# Changes to an antibody Fv against a helix-turn-helix regulator

The target was a helix-turn-helix transcriptional regulator from Hyphomicrobiales.

Target sequence: MITPAQCRAARATLDWSQQQLAEASKIGNATIRNFESGKSSPQNATLDVLRRALEAAGIVFLADGEQADGGPGVRLAKR

Starting Fv, numbered sequentially along each chain: VH: QVQLQESGPGLVKPSQTLSLTCTVSAYSITSRYRYNWIRQHPGKGLEWIGYIKINGFKVYNPSLKSRVTISRDTSKNQFSLKLSSVTAADTAVYYCARGNSEKDLDSWGQGTTLTVSS VL: DIQMTQSPSSLSASVGDRVTITCRASQNVASFLAWYQQKPGKVPKPLIYSASNLHSGVPSRFSGSGSGTDFTLTISSLQPEDVATYFCHQYFPLYRTFGAGTKLELK

The two are predicted to dock like this:
């Protein structure tokens, strides 16, 4: 499931506001804001909806160490 | 108020590479904008070619991707289009345009006609 | 690739008429849809962004509506200066596409 940091990074990659993600996912803006700020932990079903909306917009989420074809991006080093 | 101006050769022979430059004046190229190339074929609609951001991130139209290179020179407030292996089908008016994720293409250059003729 | 189908391809209307132009996306583009006006020999001019928001300086007779796949540009009372070709444009990440255009003429 996606983390708050991954959600912020995905939006930044798209140059999307939280409101634009809300429009694309049909998840309320307040839910996204509270999730990304760490104020709440939405249910896994809500996180799946957010993830799918970002993937439909072209985001590729990577598991730890995973290789996938895609454009330029960033990931946190293990070290 | 931002202004964009295209420049290029006007005429290119088939199989050559067309090269256009867009100069951005009044404001510097900034990280929040996308700098696009769009073309309009005679009597037809608009075709998006691609964009570049100041950090070098690029997106190209998949139908043109194999022939397109977009680059930027931030010290000159310029970005450029190269389209290789041109044919008569590449004859068009070429526009540069600035956009963002909210409003998309909010500022357009005046366009430059590029003719591919043998 | 998201295709934009714009209709009609051309229309004629009289001054004062309500004019409606439609655009359909082949996939959901949410509200990432813009409208442009192009007069003969001129560059495209932005009219509407985010499906329904007017650009600065655009007359209030222009309005946009829709979301997802179906979008409409409306001119509430046609004026002579509105003779132009109108394009819709989707900007859902990553790729951009334009509709083929609607040529609007006076009767």
């Amino acid at each position: 499931m996606i983390t708050p940091a991954q959600c912020r990074a995905a939006r930044a990659t798209l140059d999307w506001s939280q409101q634009q993600l809300a429009e694309a996912s049909k998840i309320g803006n307040a839910t996204i804001r509270n999730f990304e700020s760490g104020k709440s932990s939405p249910q896994n079903a809500t996180l799946d909806v957010l993830r799918r909306a970002l993937e439909a917009a072209g985001i590729v989420f990577l598991a730890d160490g995973e290789q996938a074809d895609g454009g330029p991006g960033v990931r946190l080093a293990k070290r | 108020q931002v202004q964009l101006q295209e420049s290029g050769p006007g005429l290119v022979k088939p199989s050559q590479t067309l090269s256009l430059t867009c100069t951005v004046s009044a404001y510097s190229i900034t990280s929040r904008y996308r700098y696009n190339w769009i073309r309009q074929h005679p009597g037809k609609g608009l075709e998006w070619i691609g964009y570049i951001k100041i950090n070098g991130f690029k997106v190209y139209n998949p139908s043109l991707k194999s022939r397109v290179t977009i680059s930027r020179d931030t010290s000159k407030n310029q970005f450029s289009l190269k389209l290789s292996s041109v044919t008569a089908a590449d004859t068009a008016v070429y526009y540069c345009a600035r956009g963002n994720s909210e409003k998309d293409l909010d500022s357009w250059g005046q366009g430059t006609t590029l003719t591919v003729s043998s | 690739d998201i295709q934009m189908t714009q209709s009609p391809s051309s229309l004629s209307a009289s001054v004062g008429d309500r004019v409606t132009i439609t655009c359909r996306a082949s996939q959901n583009v949410a509200s990432f849809l813009a409208w442009y006006q192009q007069k003969p020999g001129k560059v495209p001019k932005p009219l509407i962004y985010s499906a329904s928001n007017l650009h600065s300086g655009v007359p209030s007779r222009f309005s946009g509506s829709g979301s997802g796949t179906d979008f409409t540009l409306t001119i509430s009372s046609l004026q002579p200066e509105d003779v132009a070709t109108y394009f819709c444009h989707q900007y859902f990440p990553l790729y951009r596409t334009f509709g083929a255009g609607t040529k609007l003429e006076l009767k």

All structures and binding outcomes here were predicted by computation, not measured.

## Variant 1: VH S101L + VL S31T + VL F92I

With VH S101L + VL S31T + VL F92I, binding was predicted to be strongly disfavoured relative to the starting design, which remained the reference. In CDR-H3, VH S101 had hydrogen-bonded to the backbone of target D15 and, through its own backbone, to target Q20. In CDR-L3, VL F92 had rested against target W16, A56 and A57, while VL S31 in CDR-L1 only grazed target E23.

The variant could not be placed reliably on the target. Losing a small polar side chain or an aromatic ring could each have contributed.

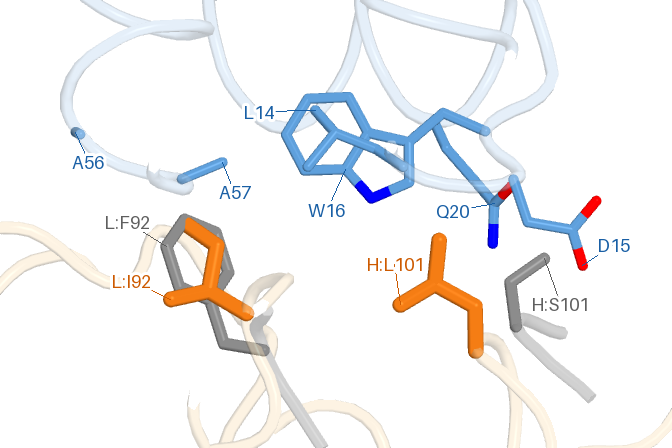
VH S101L and VL F92I near target D15, W16, Q20 and A57, with old side chains gray, new ones orange and target residues blue. Here and below, any dashes link polar atoms that lie close in one sampled model; the discussion ignores those that don't recur across predictions.

## Variant 2: VH Y33L + VH K58T

When assessed, VH Y33L + VH K58T outperformed the reference in predicted binding, and both changes were carried forward. Neither position, in CDR-H1 and CDR-H2 respectively, held a consistent target contact before or after. Elsewhere, VH R32 settled against target D15 and VL A30 against target A24, suggesting an indirect adjustment of the loops.

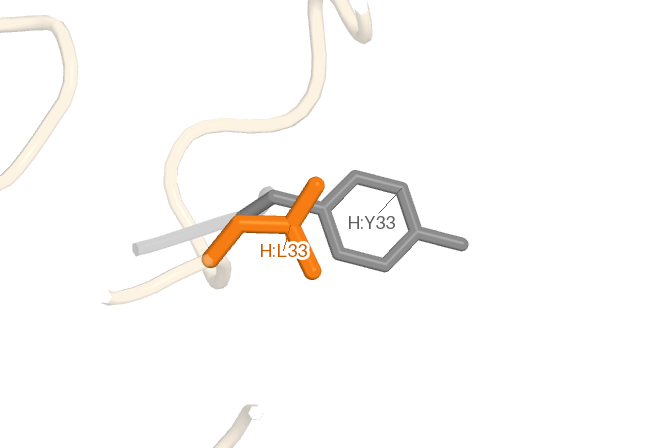
VH Y33L, with no target residue near enough to draw.

## Variant 3: VH S101H + VL F92V

In the model, VH S101H + VL F92V appeared to leave the Fv far worse at binding, and the reference stood. No dependable bound arrangement emerged to replace the hydrogen bonds of VH S101 to target D15 and Q20, or the packing of VL F92 on target W16, A56 and A57. As in variant 1, the serine had given way to something bulkier and the ring to a branched aliphatic group, so their effects stayed entangled.

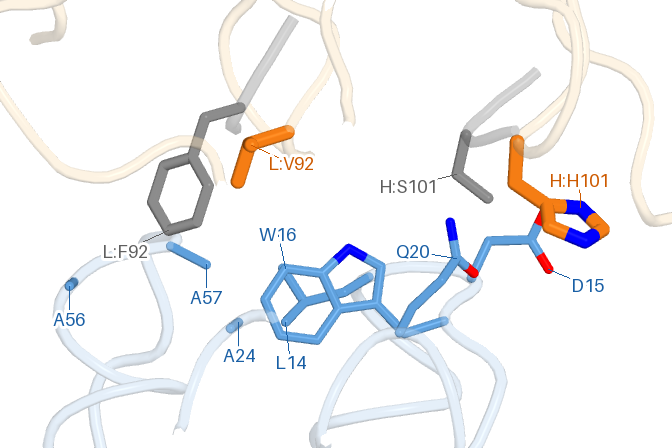
VH S101H and VL F92V near target D15, W16, Q20 and A57.

## Variant 4: VL P93A

Predicted affinity increased following VL P93A, and this design became the reference. The CDR-L3 proline had lain against target L14, W16 and A57, whereas alanine only brushed A57. Its neighbour VL L94, however, now packed against target L14 and made a main-chain hydrogen bond with the backbone of target A57. VH S101 also gained a hydrogen bond to target Q20, while VH R32 eased off target D15.

Proline restricts the backbone, and I inferred that removing it let the loop seat VL L94 better.

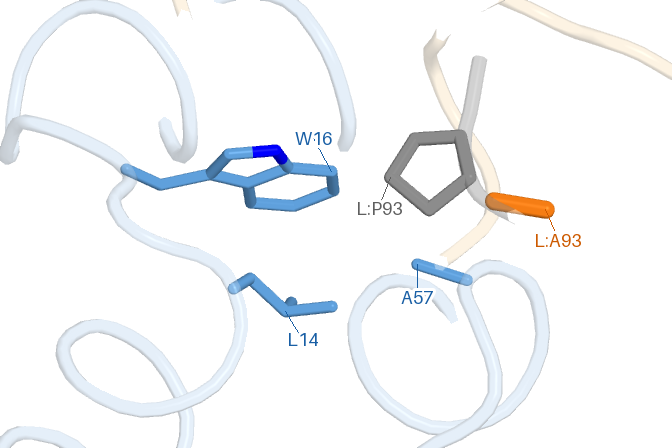
VL P93A beside target L14, W16 and A57.

## Variant 5: VL F92L

As I read the prediction, VL F92L was a large loss for binding, and it was dropped. Phenylalanine had spanned target W16, A24, A56 and A57; leucine reached only W16 and A57. A new hydrogen bond from VL S31 to target E23 and closer packing of VL A93 on target A57 did not compensate. This isolated change suggested that the patch needed the ring's broad, flat surface as well as its hydrophobicity.

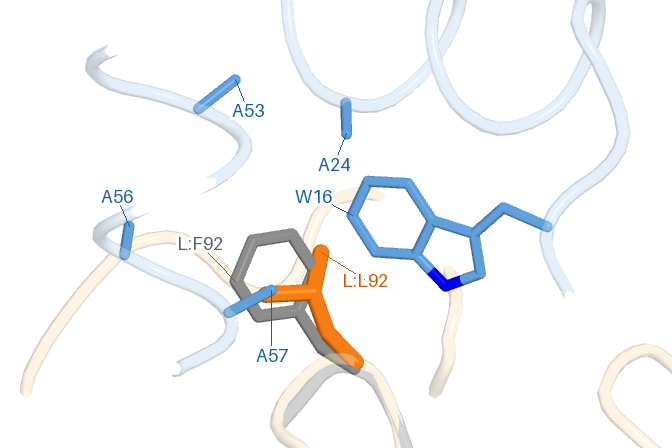
VL F92L among target W16, A24, A53, A56 and A57.

## Variant 6: VH R32K + VH D104G + VL L94A

Under VH R32K + VH D104G + VL L94A, the modelled interaction was heavily disfavoured, and the reference was kept. Alanine at VL 94 preserved the backbone bond to target A57 but gave up leucine's packing on target L14 and G58. VH S101 also lost a hydrogen bond to target Q20. VH K32 in CDR-H1 skimmed target D15 as arginine had, and VH 104 in CDR-H3 had no lasting contact either way. The lost packing was a plausible cause, though not an isolated one.

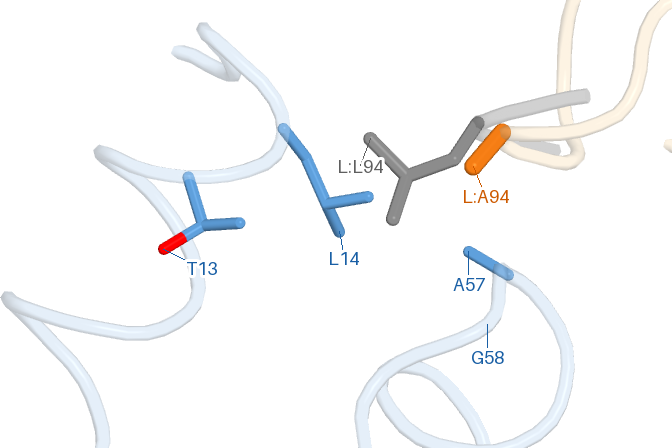
VL L94A near target T13, L14, A57 and G58.

## Variant 7: VH R32K + VL L94A

On assessment, VH R32K + VL L94A underperformed the reference in computed binding and was set aside. VL A94 again kept only the backbone bond to target A57. VH K32 drifted from target D15, and VH S101 lost hydrogen bonds to the target D15 backbone and Q20. The penalty was milder than in variant 6, suggesting that VH D104G had done harm in that setting.

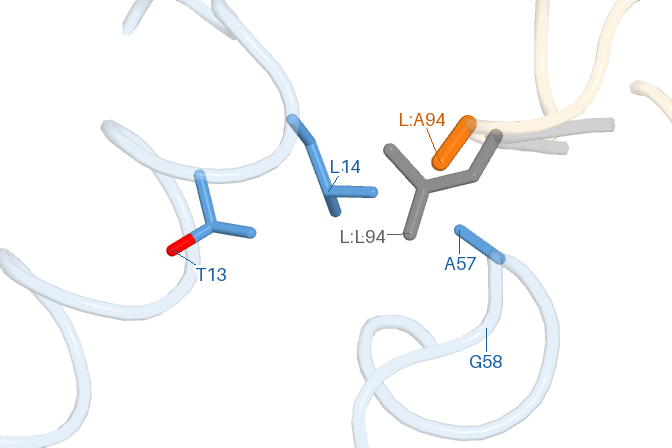
VL L94A beside target L14, A57 and G58.

## Variant 8: VH R32K + VH I54L

In the model, VH R32K + VH I54L seemed to leave binding about the same, and neither change was kept. Lysine lost arginine's marginal touch on target D15, and VH 54 in CDR-H2 had no regular contact with either side chain. Both peripheral sites apparently tolerated conservative replacement.

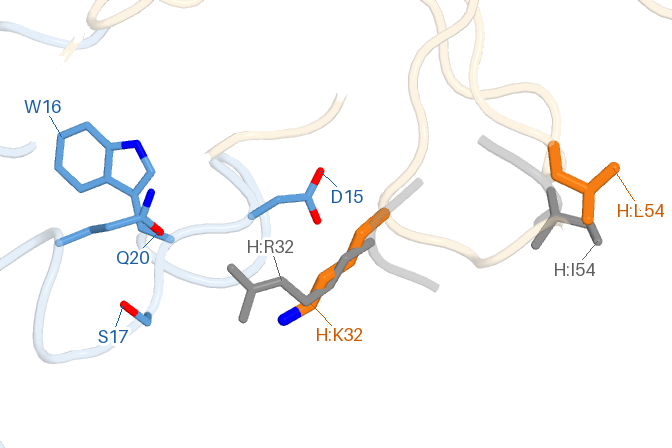
VH R32K and VH I54L, with target D15, W16, S17 and Q20.

## Variant 9: VL L94A

Computed affinity decreased following VL L94A alone, so the reference stayed. The backbone bond to target A57 survived, but packing against target L14 and G58 disappeared. VL A93 moved onto target A57, while VH S101 stopped packing against target D15. Alanine was probably too short to cover the nonpolar surface around target L14, which would also help explain variants 6 and 7.

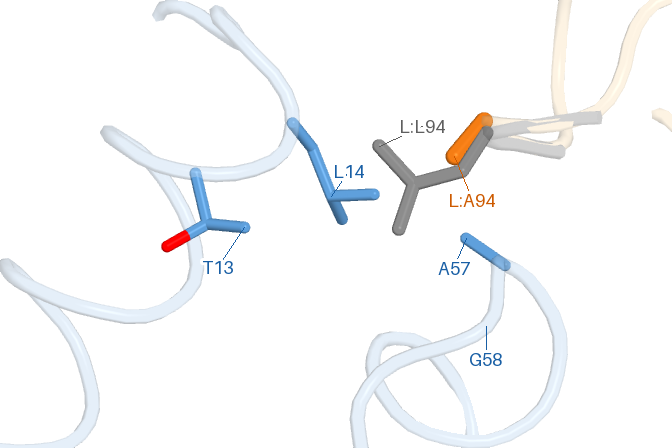
VL L94A with target T13, L14, A57 and G58.

## Variant 10: VL H55Q

To my eye, VL H55Q was a non-event for predicted binding, and it was not carried forward. Neither histidine nor glutamine at this CDR-L2 position engaged the target consistently, which fitted the indifference.

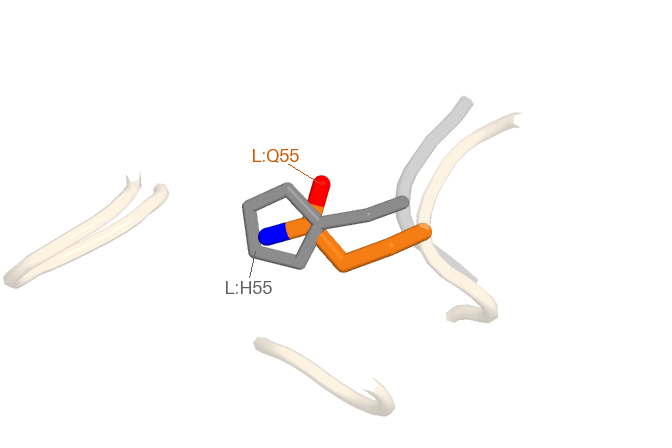
VL H55Q, with no target residue within drawing distance.

## Variant 11: VL F32I

With VL F32I, the interaction was predicted to be disfavoured, and phenylalanine was retained. Both side chains at this CDR-L1 position lay against target W16 and Q20. VL A30 gained packing on target E23, VL A93 gained it on target A57, and the VL F92 backbone hydrogen-bonded to target W16. Against that, VH S101 lost a hydrogen bond to target Q20. The contacts did not clearly explain the result; isoleucine's branching near the backbone may have fitted poorly.

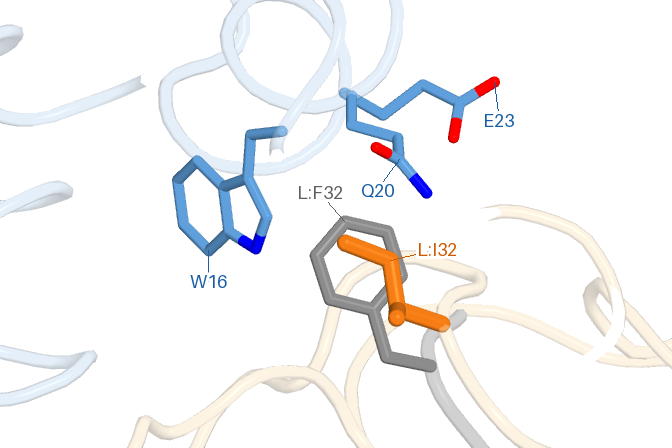
VL F32I beside target W16, Q20 and E23.

## Variant 12: VH L33Y + VH N100D + VL A93P

Once assessed, VH L33Y + VH N100D + VL A93P fell far below the reference in predicted binding and was discarded. The restored proline recovered its contacts with target L14, W16 and A57, but VL L94 lost its packing on target L14 and its backbone bond to target A57, mirroring variant 4. VH F57 picked up target G71. Neither changed VH position held a target contact before or after, although the restored tyrosine or the new CDR-H3 charge could have added to the penalty.

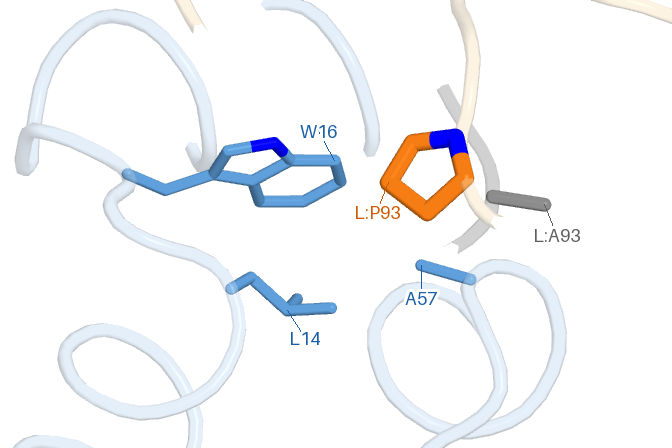
VL A93P near target L14, W16 and A57.

## Variant 13: VH R32L + VH Y51H + VL L94M

As modelled, VH R32L + VH Y51H + VL L94M appeared to make the Fv a worse binder, leaving the reference in place. Methionine at VL 94 held the backbone bond to target A57 but, like alanine, did not pack against target L14 and G58. VH 51 lost a faint contact with target T13, and VH 32 still just reached target D15. Leucine's shape may have mattered at VL 94, but the accompanying changes left that uncertain.

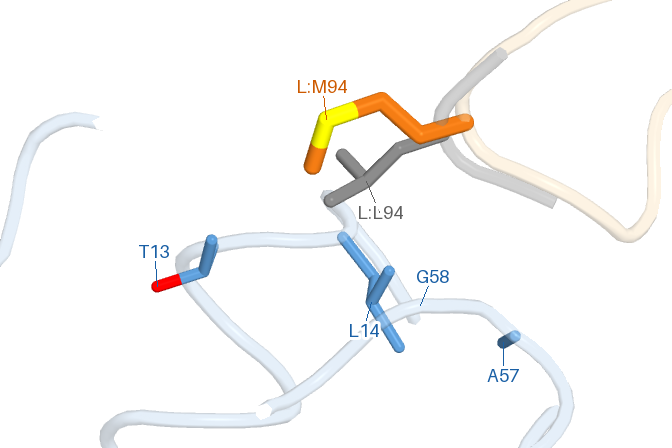
VL L94M near target T13, L14, A57 and G58.

## Variant 14: VH R32T + VH Y51N + VL A93L

Expected affinity fell sharply following VH R32T + VH Y51N + VL A93L, and none was kept. Leucine at VL 93 pressed on target A57 more fully than alanine had, yet VL L94 lost its backbone bond to that residue. The VH changes removed glancing contacts with target D15 and T13. Bulk at VL 93 may have displaced the neighbouring backbone, though this was not tested alone.

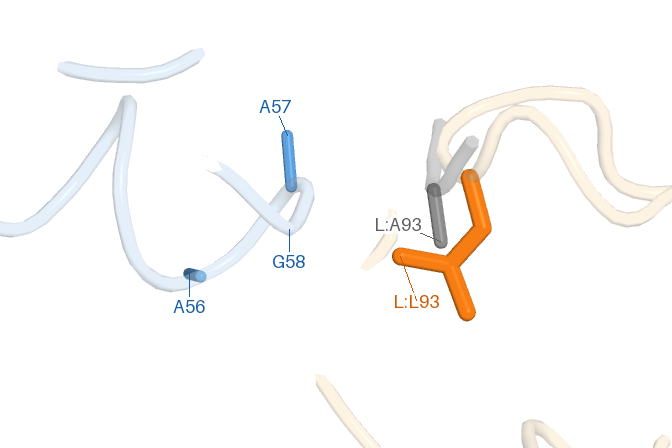
VL A93L beside target A56, A57 and G58.

## Variant 15: VH R32K + VH D104G + VL R96Q

The way I saw it, VH R32K + VH D104G + VL R96Q was a gain for predicted binding, and it became the reference. VH 32 still grazed target D15, while VH 104 and VL 96 in CDR-L3 had no stable target contact before or after. The added packing of VL A93 on target A57 explained little, having also appeared in poorer variants.

Both VH changes had been present in variant 6. Perhaps removing the aspartate and VL R96 together balanced charge between the CDR3 loops, but no single change could be credited.

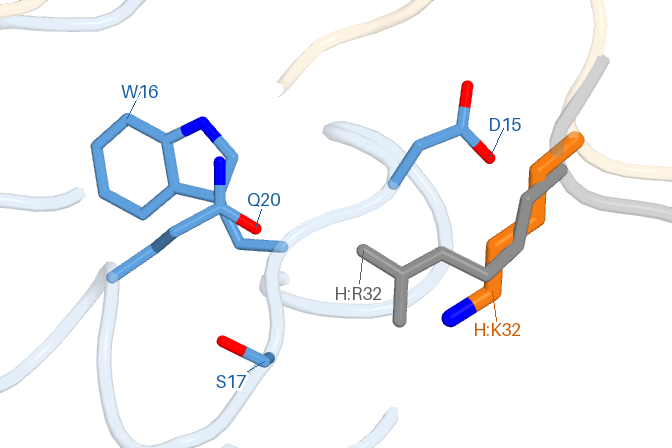
VH R32K near target D15, W16, S17 and Q20.

## Variant 16: VL F32M

Under VL F32M, predicted binding was essentially unaffected, and the reference was retained. Methionine kept the ring's contact with target W16 but not with Q20. Taken with variant 11, this suggested that aromaticity was dispensable here, and that a flexible chain fitted where a β-branched one did less well.

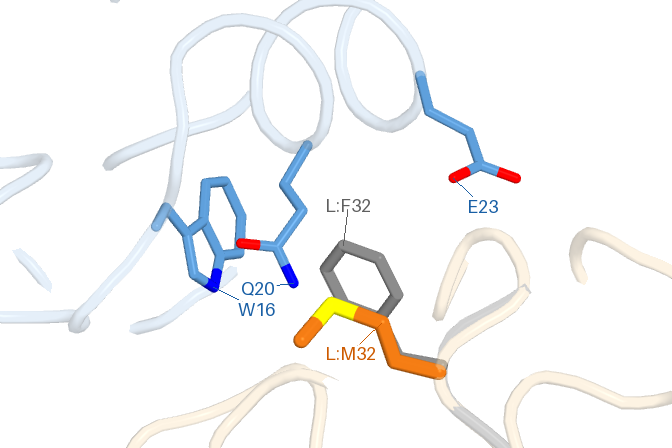
VL F32M beside target W16, Q20 and E23.

## The best design and what the target wanted

The best design was variant 15, carrying VH R32K + VH Y33L + VH K58T + VH D104G + VL P93A + VL R96Q. It was predicted to bind far better than the start, with a confidently modelled interface.

Its sequence: VH: QVQLQESGPGLVKPSQTLSLTCTVSAYSITSKLRYNWIRQHPGKGLEWIGYIKINGFTVYNPSLKSRVTISRDTSKNQFSLKLSSVTAADTAVYYCARGNSEKGLDSWGQGTTLTVSS VL: DIQMTQSPSSLSASVGDRVTITCRASQNVASFLAWYQQKPGKVPKPLIYSASNLHSGVPSRFSGSGSGTDFTLTISSLQPEDVATYFCHQYFALYQTFGAGTKLELK

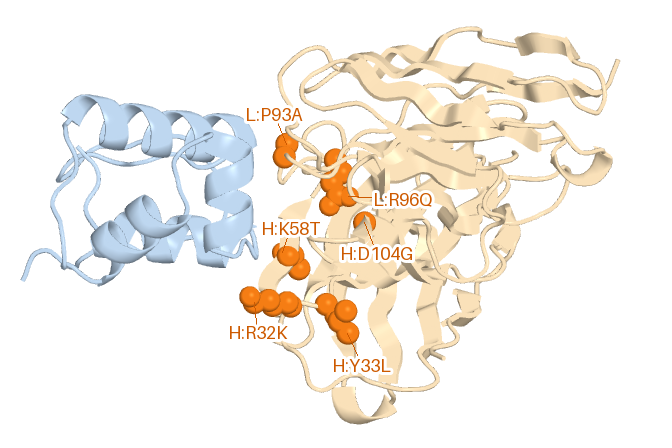
The whole final complex, with the target pale blue, the Fv pale orange and side chains that differ from the start as orange spheres.

The predictions favoured a polar grip around target D15. VH R34 and VH K53 formed salt bridges to it, with VH F57 resting on target P72, although none of these was varied. The small VH S101 hydrogen-bonded to the target D15 backbone and to target Q20.

They also favoured hydrophobic cover over target L14, W16 and the nearby alanines: phenylalanine at VL 92, leucine at VL 94, and phenylalanine or methionine at VL 32. Alanine at VL 93 appeared to let the VL L94 backbone pair with target A57.

The predictions argued against leucine at VL 92, proline at VL 93, alanine at VL 94 and isoleucine at VL 32. On the weaker evidence of combined changes, they also discouraged bulk at VH 101 or VL 93, other aliphatic residues at VL 92, and methionine at VL 94.